# Editing a nanobody against flagellar protein FliT

The target was FliT, a small, largely helical flagellar protein from bacteria of the family Oxalobacteraceae. The modelled binding site ran across several of its helices and mixed hydrophobic side chains with polar and charged ones.

Target sequence: MTSSDVIALYEHIAGLSSQMLAAARANDWASLSMLEQECAEHSRAVESNPLPPLSGADRMRKIALITQILATDRQITEITEPWMARLAEINQRTAAPQELAAH

Starting nanobody: EVQLVESGGGVVQPGGSLRLSCAASGFLLSGYTMSWVRQAPGKGPEWVSRILAFSGTTYYADSVKGRFTISRDNSKNTLYLQMNSLRPEDTALYYCARWDLLGRIEESSSQGTLVTVSS

Predicted structure:
């Protein structure tokens, strides 16, 4: 895997994470769930293919992309965590729609 | 703040079963991708299983597919790993962890729970 291949993979993950944030803001659970799965597949590929020799420009671009992805992750969590907290309270007394979907 | 406490490990014979638990506090585990990771003596960490936050989709390492089942109980804020048909190579210290969008383990490691499979 070349350094340009690694950068393209990080760019793809950054794009997916931006779409996830948009879906979270739009309360679009179907899109959020689908994008989450796509992102998980690509994130494993990044973890599996580290490239130690990056040039200065490629290294700076990688750091910028990682920073963007992690900031976006925090924004998604800020939107979704209150929803998950309320669902957990409701599910304490009733069947969870999430459990039905997982079967 | 964020704490993960594993339990349910022990000594079991080959072919046996164990259910591991991971009680979370300081956060709702259903809002995060959660995973089980194991570390055999003298070896590096090995990813075992993962459950995605929003879709609830589960993934397994090839070595445990069909034998292990990850699940969670949102009312108890607890993650589980049901381990069936255990083999000696499953002997390890088992941890639960949160994962970020990059598939990296967030710093939520705890003591883990030891599973020993031996006759």
């Amino acid at each position: 895997m070349t350094s340009s291949d690694v950068i393209a993979l990080y760019e793809h993950i950054a794009g997916l994470s931006s779409q996830m944030l948009a879906a979270a803001r739009a309360n679009d659970w179907a899109s959020l769930s689908m994008l989450e799965q796509e992102c998980a597949e690509h994130s494993r590929a990044v973890e599996s293919n580290p490239l130690p020799p990056l040039s200065g420009a490629d290294r700076m671009r990688k750091i910028a992309l990682i920073t963007q992805i992690l900031a976006t992750d925090r924004q998604i969590t800020e939107i979704t965590e209150p929803w998950m907290a309320r669902l957990a309270e409701i599910n304490q007394r009733t069947a969870a729609p999430q459990e039905l979907a997982a079967h | 703040e964020v704490q993960l406490v594993e339990s349910g490990g022990g000594v079991v014979q080959p072919g046996g079963s164990l259910r591991l638990s991971c009680a979370a506090s300081g956060f709702l585990l259903s809002g995060y991708t959660m995973s089980w990771v194991r570390q055999a003596p003298g070896k590096g960490p090995e990813w075992v299983s993962r459950i995605l936050a929003f879709s609830g989709t589960t993934y397994y390492a090839d070595s445990v597919k069909g034998r292990f089942t990850i699940s969670r109980d949102n009312s108890k804020n607890t993650l589980y790993l049901q381990m069936n048909s255990l083999r000696p190579e499953d002997t390890a210290l088992y941890y639960c962890a949160r994962w970020d969008l990059l598939g990296r383990i967030e710093e939520s490691s705890s003591q883990g729970t030891l599973v020993t499979v031996s006759s």

Each variant was built on the running best and compared with it. All structures and changes in binding came from computation, with nothing measured at the bench. Residues are numbered sequentially along each chain, with no antibody numbering scheme, and edits always refer to the nanobody.

## A53R + Y59N

A53 hydrogen-bonded to FliT's E36 through the backbone, while Y59 only grazed the target's Q37. With both replaced, the design came out far ahead in the prediction and became the running best.

R53 kept the backbone bond and added a salt bridge to target D73 and a hydrogen bond to T77, while N59 just brushed R44. The nanobody's Y32 also gained a hydrogen bond to FliT's E81. Pairing arginine with an acidic residue plausibly helped, though neither edit was tested alone.

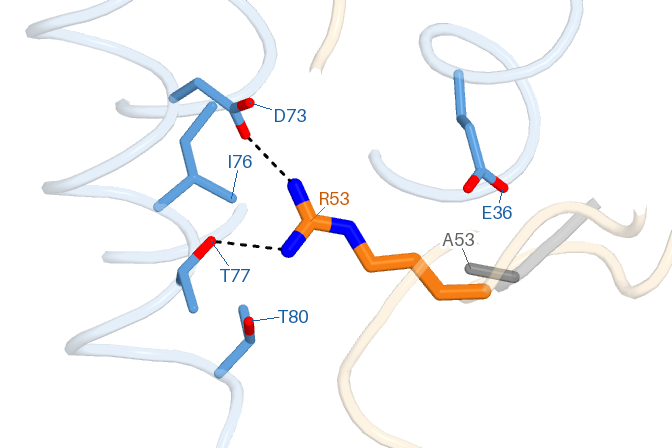
A53R beside FliT's E36, D73 and T77, with the old side chain gray, the new one orange and target residues blue. Here and below, any dashes link polar atoms that lie close in one sampled model; the text goes by what most predictions agree on, which may be fewer bonds.

## L28T + G31A

L28 rested against target A85, and G31 hardly reached M84. This pair came out ahead in the prediction and was carried forward.

T28 made a backbone hydrogen bond to FliT's E81 and lay against E81, M84 and A85, while A31 met E81 and M84. The loop seemed to fit this helix more closely.

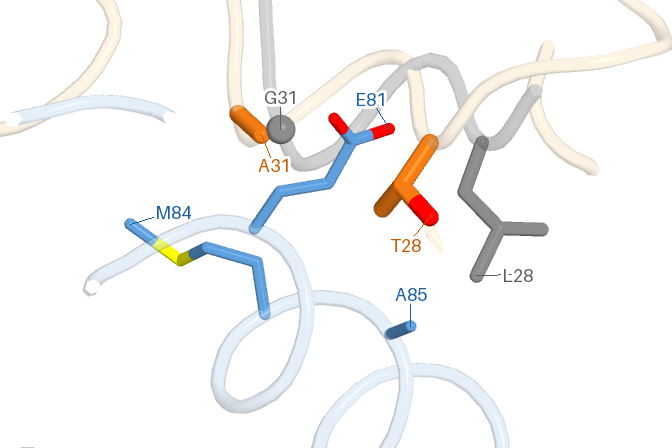
L28T + G31A next to target E81, M84 and A85.

## D100F + L102M

D100 touched FliT's L70, and L102 nestled among Y10, I13, I66, I69 and L70. The prediction put this variant behind the running best.

F100 only skimmed target D73, and M102 no longer reached I66 or L70. Branched leucine may have filled that hydrophobic patch better than flexible methionine.

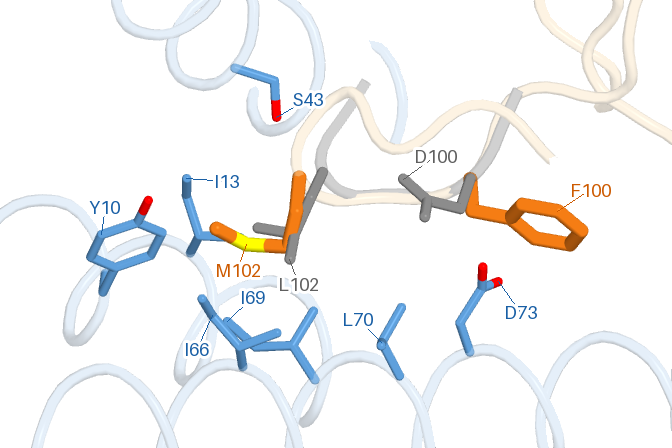
D100F + L102M with target Y10, I13, I66, I69, L70 and D73.

## T33Q + W99N

T33 had only a glancing contact with target E36, whereas W99 leaned on E47. The variant came out ahead in the prediction, and both edits joined the running best.

Neither new side chain touched FliT consistently, and the nanobody's L101 lost its backbone hydrogen bond to target S43. The contacts did not explain the gain.

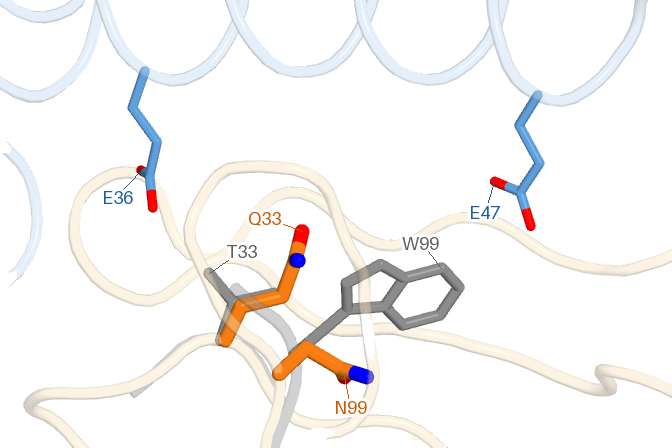
T33Q + W99N near FliT's E36 and E47.

## R53H + D100R

R53 was bonded to target E36, D73 and T77, and D100 sat against L70. In the prediction, this combination fell far behind.

The nanobody could not be placed reliably on FliT. Histidine, shorter than arginine and mostly neutral, would probably give up the salt bridge, but D100R may have contributed too.

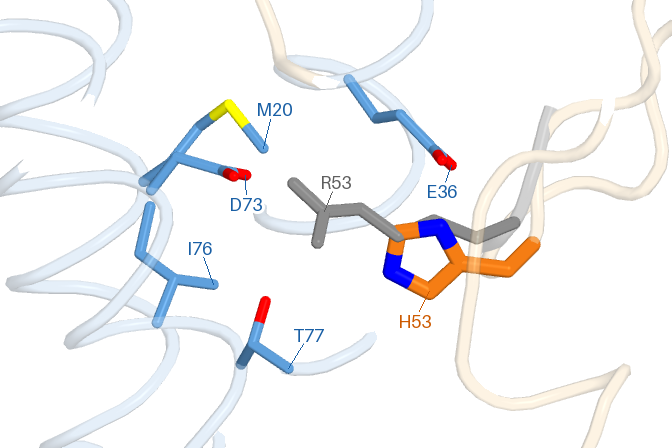
R53H with target E36, D73 and T77.

## D100I + R104H

D100 and R104 contacted FliT's L70 and I66, respectively. Replacing them left the design far behind in the prediction.

I100 still met target L70, but H104 scarcely reached I66, and the nanobody's L101 lost its backbone hydrogen bond to FliT's D73. The edits may have disturbed the loop between them.

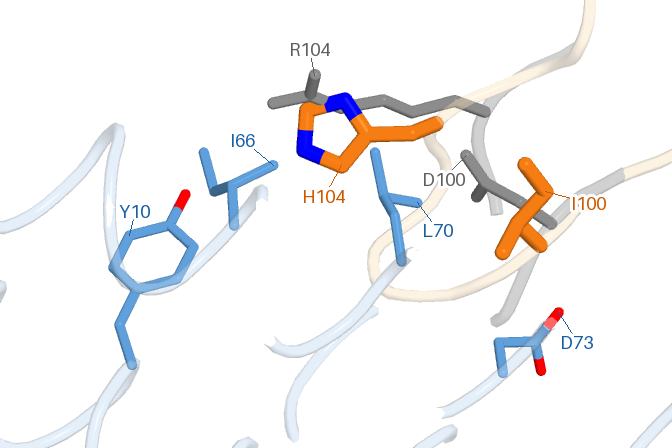
D100I + R104H beside target I66, L70 and D73.

## F54H + L102S

F54 lay among FliT's M20, W29, L32, E36, I76, T80 and M84, while L102 occupied the hydrophobic patch around I13 and I69. The variant came out far behind in the prediction.

The nanobody shifted. H54 hydrogen-bonded to target D73 but left W29 and L32, and S102 kept only Y10. The new polar bond apparently could not repay the lost hydrophobic packing.

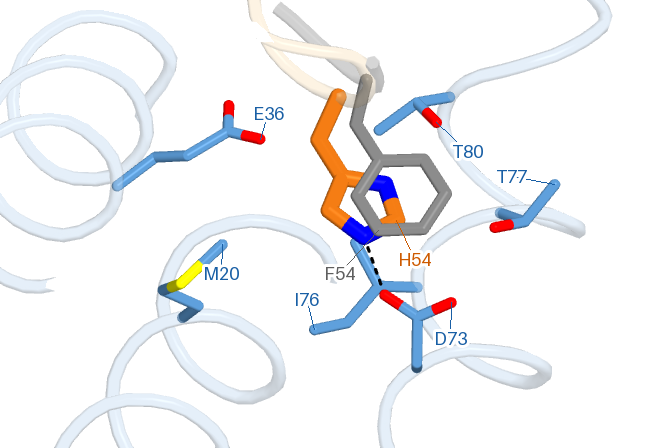
F54H near target M20, E36, D73 and I76, with the old binder laid onto the new pose.

## T28S + L101F

T28 touched target E81, M84 and A85. L101 fitted among FliT's S17, M20, C39, I69 and D73, with a backbone hydrogen bond to D73. The prediction placed the edited design far behind.

S28 lost target M84. F101 kept leucine's neighbours and added I13 but lost the backbone bond, suggesting that the ring fitted only by displacing the loop.

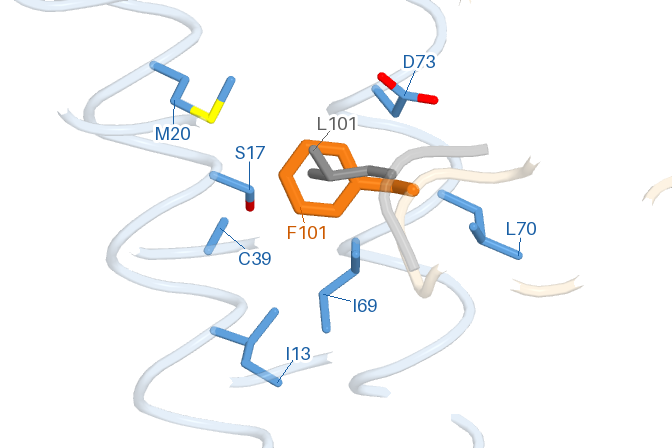
L101F among FliT's I13, S17, M20, C39, I69 and D73.

## S55T + L101V

S55 hydrogen-bonded to target E36 and touched S33 and Q37, while L101 reached in toward M20 and C39. These edits landed far behind in the prediction.

In a shifted pose, T55 kept its bonds to FliT's E36, but V101 lay against Y10, I69 and L70. Valine was perhaps too short for leucine's pocket.

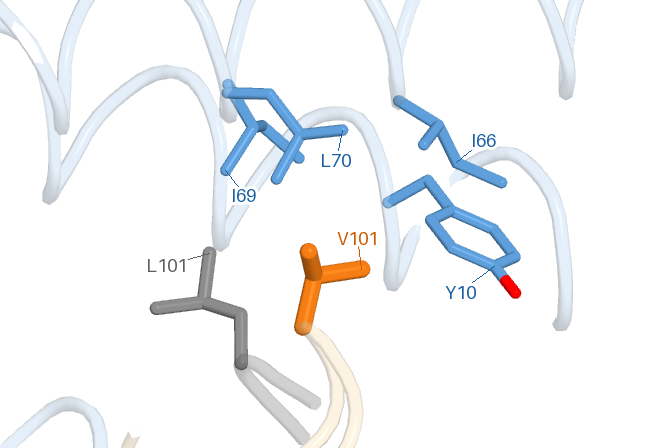
L101V with target Y10, I66, I69 and L70, the old binder overlaid on the new pose.

## L101S + L102D

Together, the leucines covered the target surface from M20 and C39 across to Y10 and L70. Their replacements came out far behind in the prediction.

The nanobody moved, leaving S101 against FliT's D73 and D102 only brushing I66. Small polar or charged side chains were probably poor partners for this greasy surface.

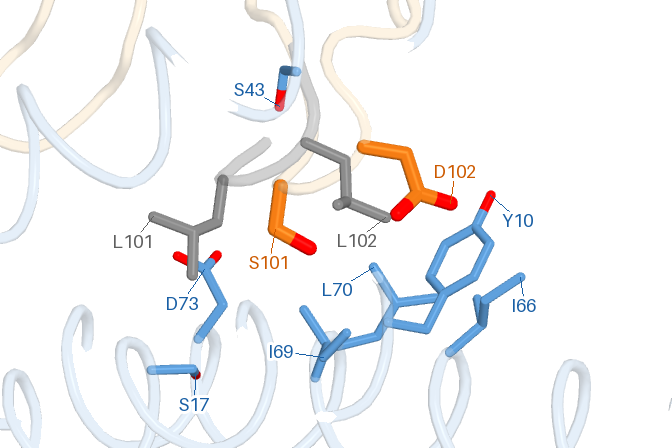
L101S + L102D beside target Y10, I66, I69, L70 and D73.

## L52R + L102W

L52 lay across FliT's E36, Q37 and A40, and L102 sat in the patch around Y10 and I69. Against the running best, the variant was far behind in the prediction.

No dependable bound arrangement emerged. The larger side chains may have crowded the interface, but there were no reliable contacts to confirm it.

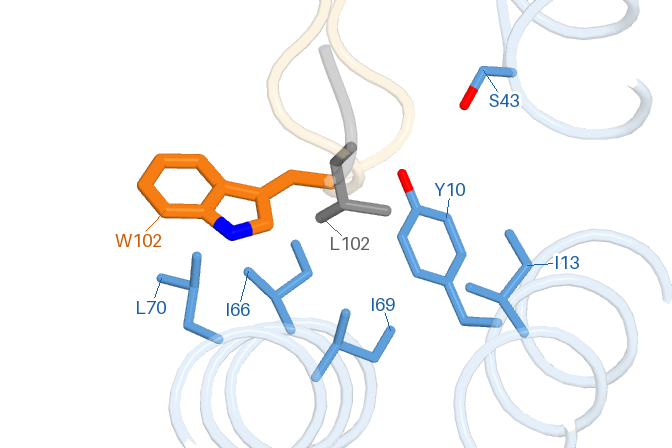
L102W with target Y10, I13, I66, I69 and L70.

## T57Y + L101S

T57 hydrogen-bonded to target Q37, and L101 filled the pocket lined by M20, C39 and I69. This pair came out behind in the prediction.

Y57 still touched FliT's Q37, without the hydrogen bond. S101 made a backbone bond to target S43 but gave up leucine's packing. Either loss could have mattered.

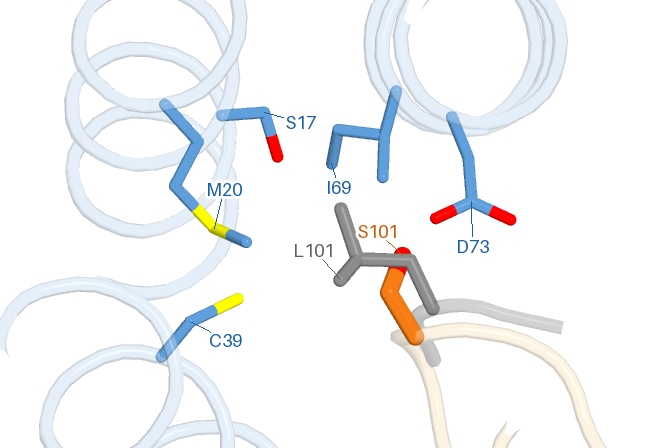
L101S among target S17, M20, C39, I69 and D73.

## L52V + D100K

L52 spanned target E36, Q37 and A40, while D100 met L70. The prediction left this variant far behind.

V52 reached only FliT's E36, and K100 stayed on L70. The nanobody's F54 and S55 also lost contacts, so shortening residue 52 may have loosened its loop. The charge reversal at 100 was another possible cost.

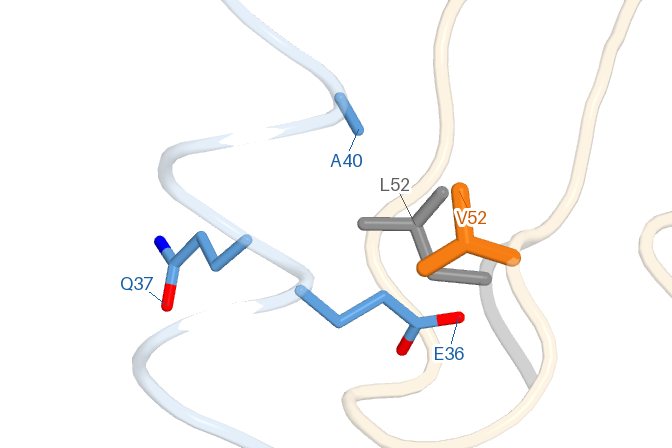
L52V against FliT's E36, Q37 and A40.

## F27Y + S55N

F27 grazed target E81, and S55 held E36 through backbone and side-chain hydrogen bonds. The edited nanobody came out behind in the prediction.

Y27 remained peripheral, and N55 touched only FliT's S33. The nanobody's Q33 picked up a hydrogen bond to target E36, which apparently did not offset the losses, including those of its T28 with target E81.

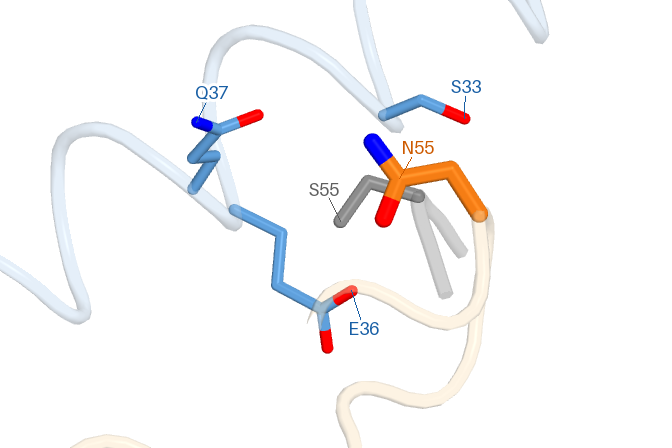
S55N beside target S33, E36 and Q37.

## F27K + D100K

F27 sat at the fringe of FliT's E81, and D100 rested on L70. With lysine at both positions, the design fell far behind in the prediction.

Those contacts persisted, but the nanobody's T28 lost its hold on target E81. The contacts did not clearly account for so large a drop.

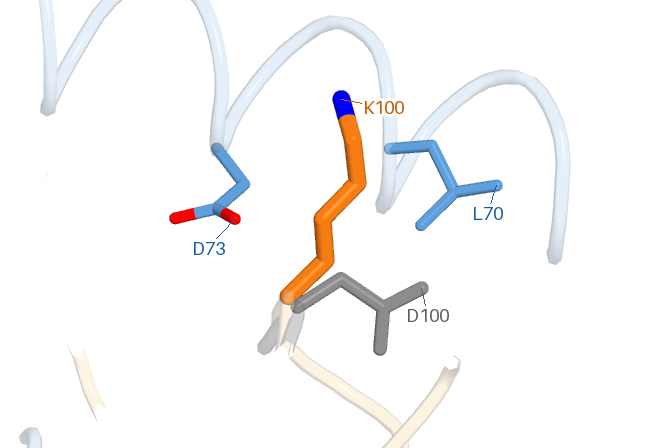
D100K near target L70 and D73.

## L52Y + F54H

L52 covered target E36, Q37 and A40, and F54 filled the hollow around M20, W29 and I76. This variant came out far behind in the prediction.

Y52 lost FliT's Q37, while H54 kept only L32, E36 and T80. The smaller, more polar ring again seemed a poor match for the hollow.

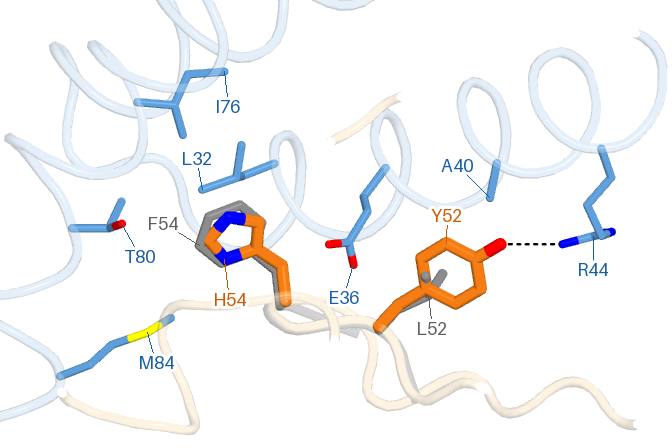
L52Y + F54H with target L32, E36, A40 and T80.

## S30M + F54I

S30 hardly touched FliT's M84, whereas F54 reached from W29 and L32 across to I76 and T80. The prediction put the pair behind.

M30 settled against target M84, but I54 lost M20, I76, T80 and M84. Hydrophobicity alone was probably insufficient without the reach of the phenyl ring.

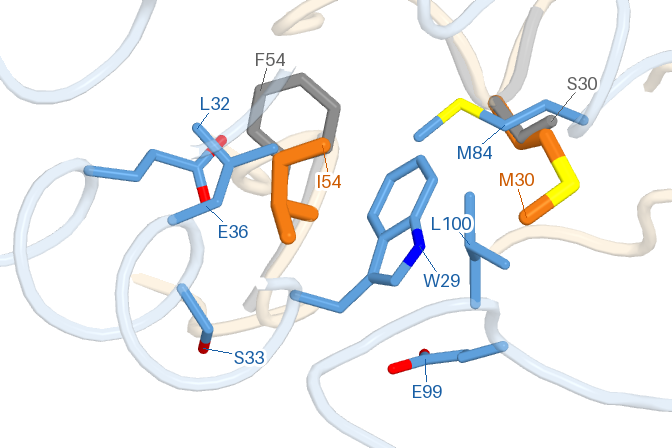
S30M + F54I near target W29, L32, S33, E36 and M84.

## F54A + L102V

F54 and L102 occupied the hydrophobic areas around target W29 and I69, respectively. Trimming both left the design far behind in the prediction.

Its position on FliT was too uncertain to read contacts from. Removing nonpolar bulk from both areas likely left too little to seat it.

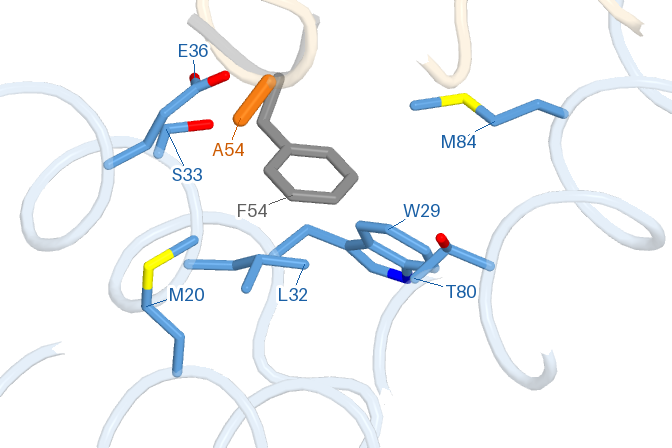
F54A among target M20, W29, L32 and T80, with the variant laid onto the earlier design's pose.

## The overall best: L28T + G31A + T33Q + A53R + Y59N + W99N

This design came out far ahead of the start in the prediction, with a confidently modelled interface.

Final nanobody: EVQLVESGGGVVQPGGSLRLSCAASGFTLSAYQMSWVRQAPGKGPEWVSRILRFSGTTNYADSVKGRFTISRDNSKNTLYLQMNSLRPEDTALYYCARNDLLGRIEESSSQGTLVTVSS

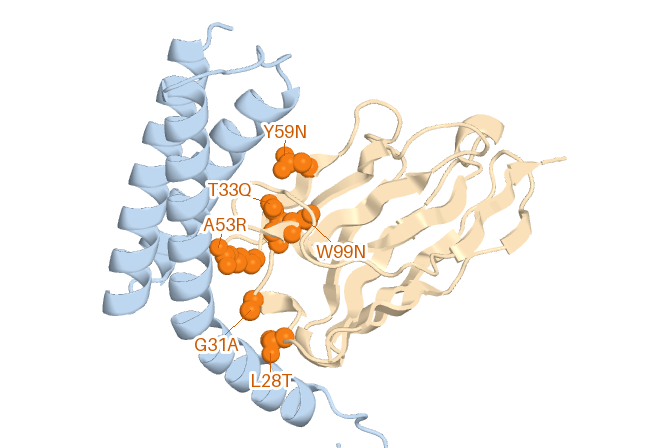
The final complex, with FliT pale blue, the nanobody pale orange and side chains that differ from the start as orange spheres.

## What FliT wants from a binder

The predictions favored a hydrophobic core of phenylalanine at nanobody position 54, in the hollow by target M20, W29 and I76, and leucines at 101 and 102, covering the surface from target C39 to Y10 and L70.

Around that core, they favored partners for FliT's acidic and polar residues: arginine at 53 for target D73 and T77, serine at 55 for E36, and threonine at 57 for Q37. Leucine at 52 covered target E36, Q37 and A40, while the nanobody's T28, A31 and Y32 gathered around target E81. Glutamine at 33 and asparagine at 99 were preferred together, for no evident structural reason.

The predictions argued against shrinking, enlarging or adding polarity to the core residues, and even other hydrophobic side chains fared worse there. Every variant that replaced the nanobody's L52, S55 or D100 also fell behind, and added positive charge was no general remedy. Because edits always came in pairs, these preferences for individual positions remain inferences.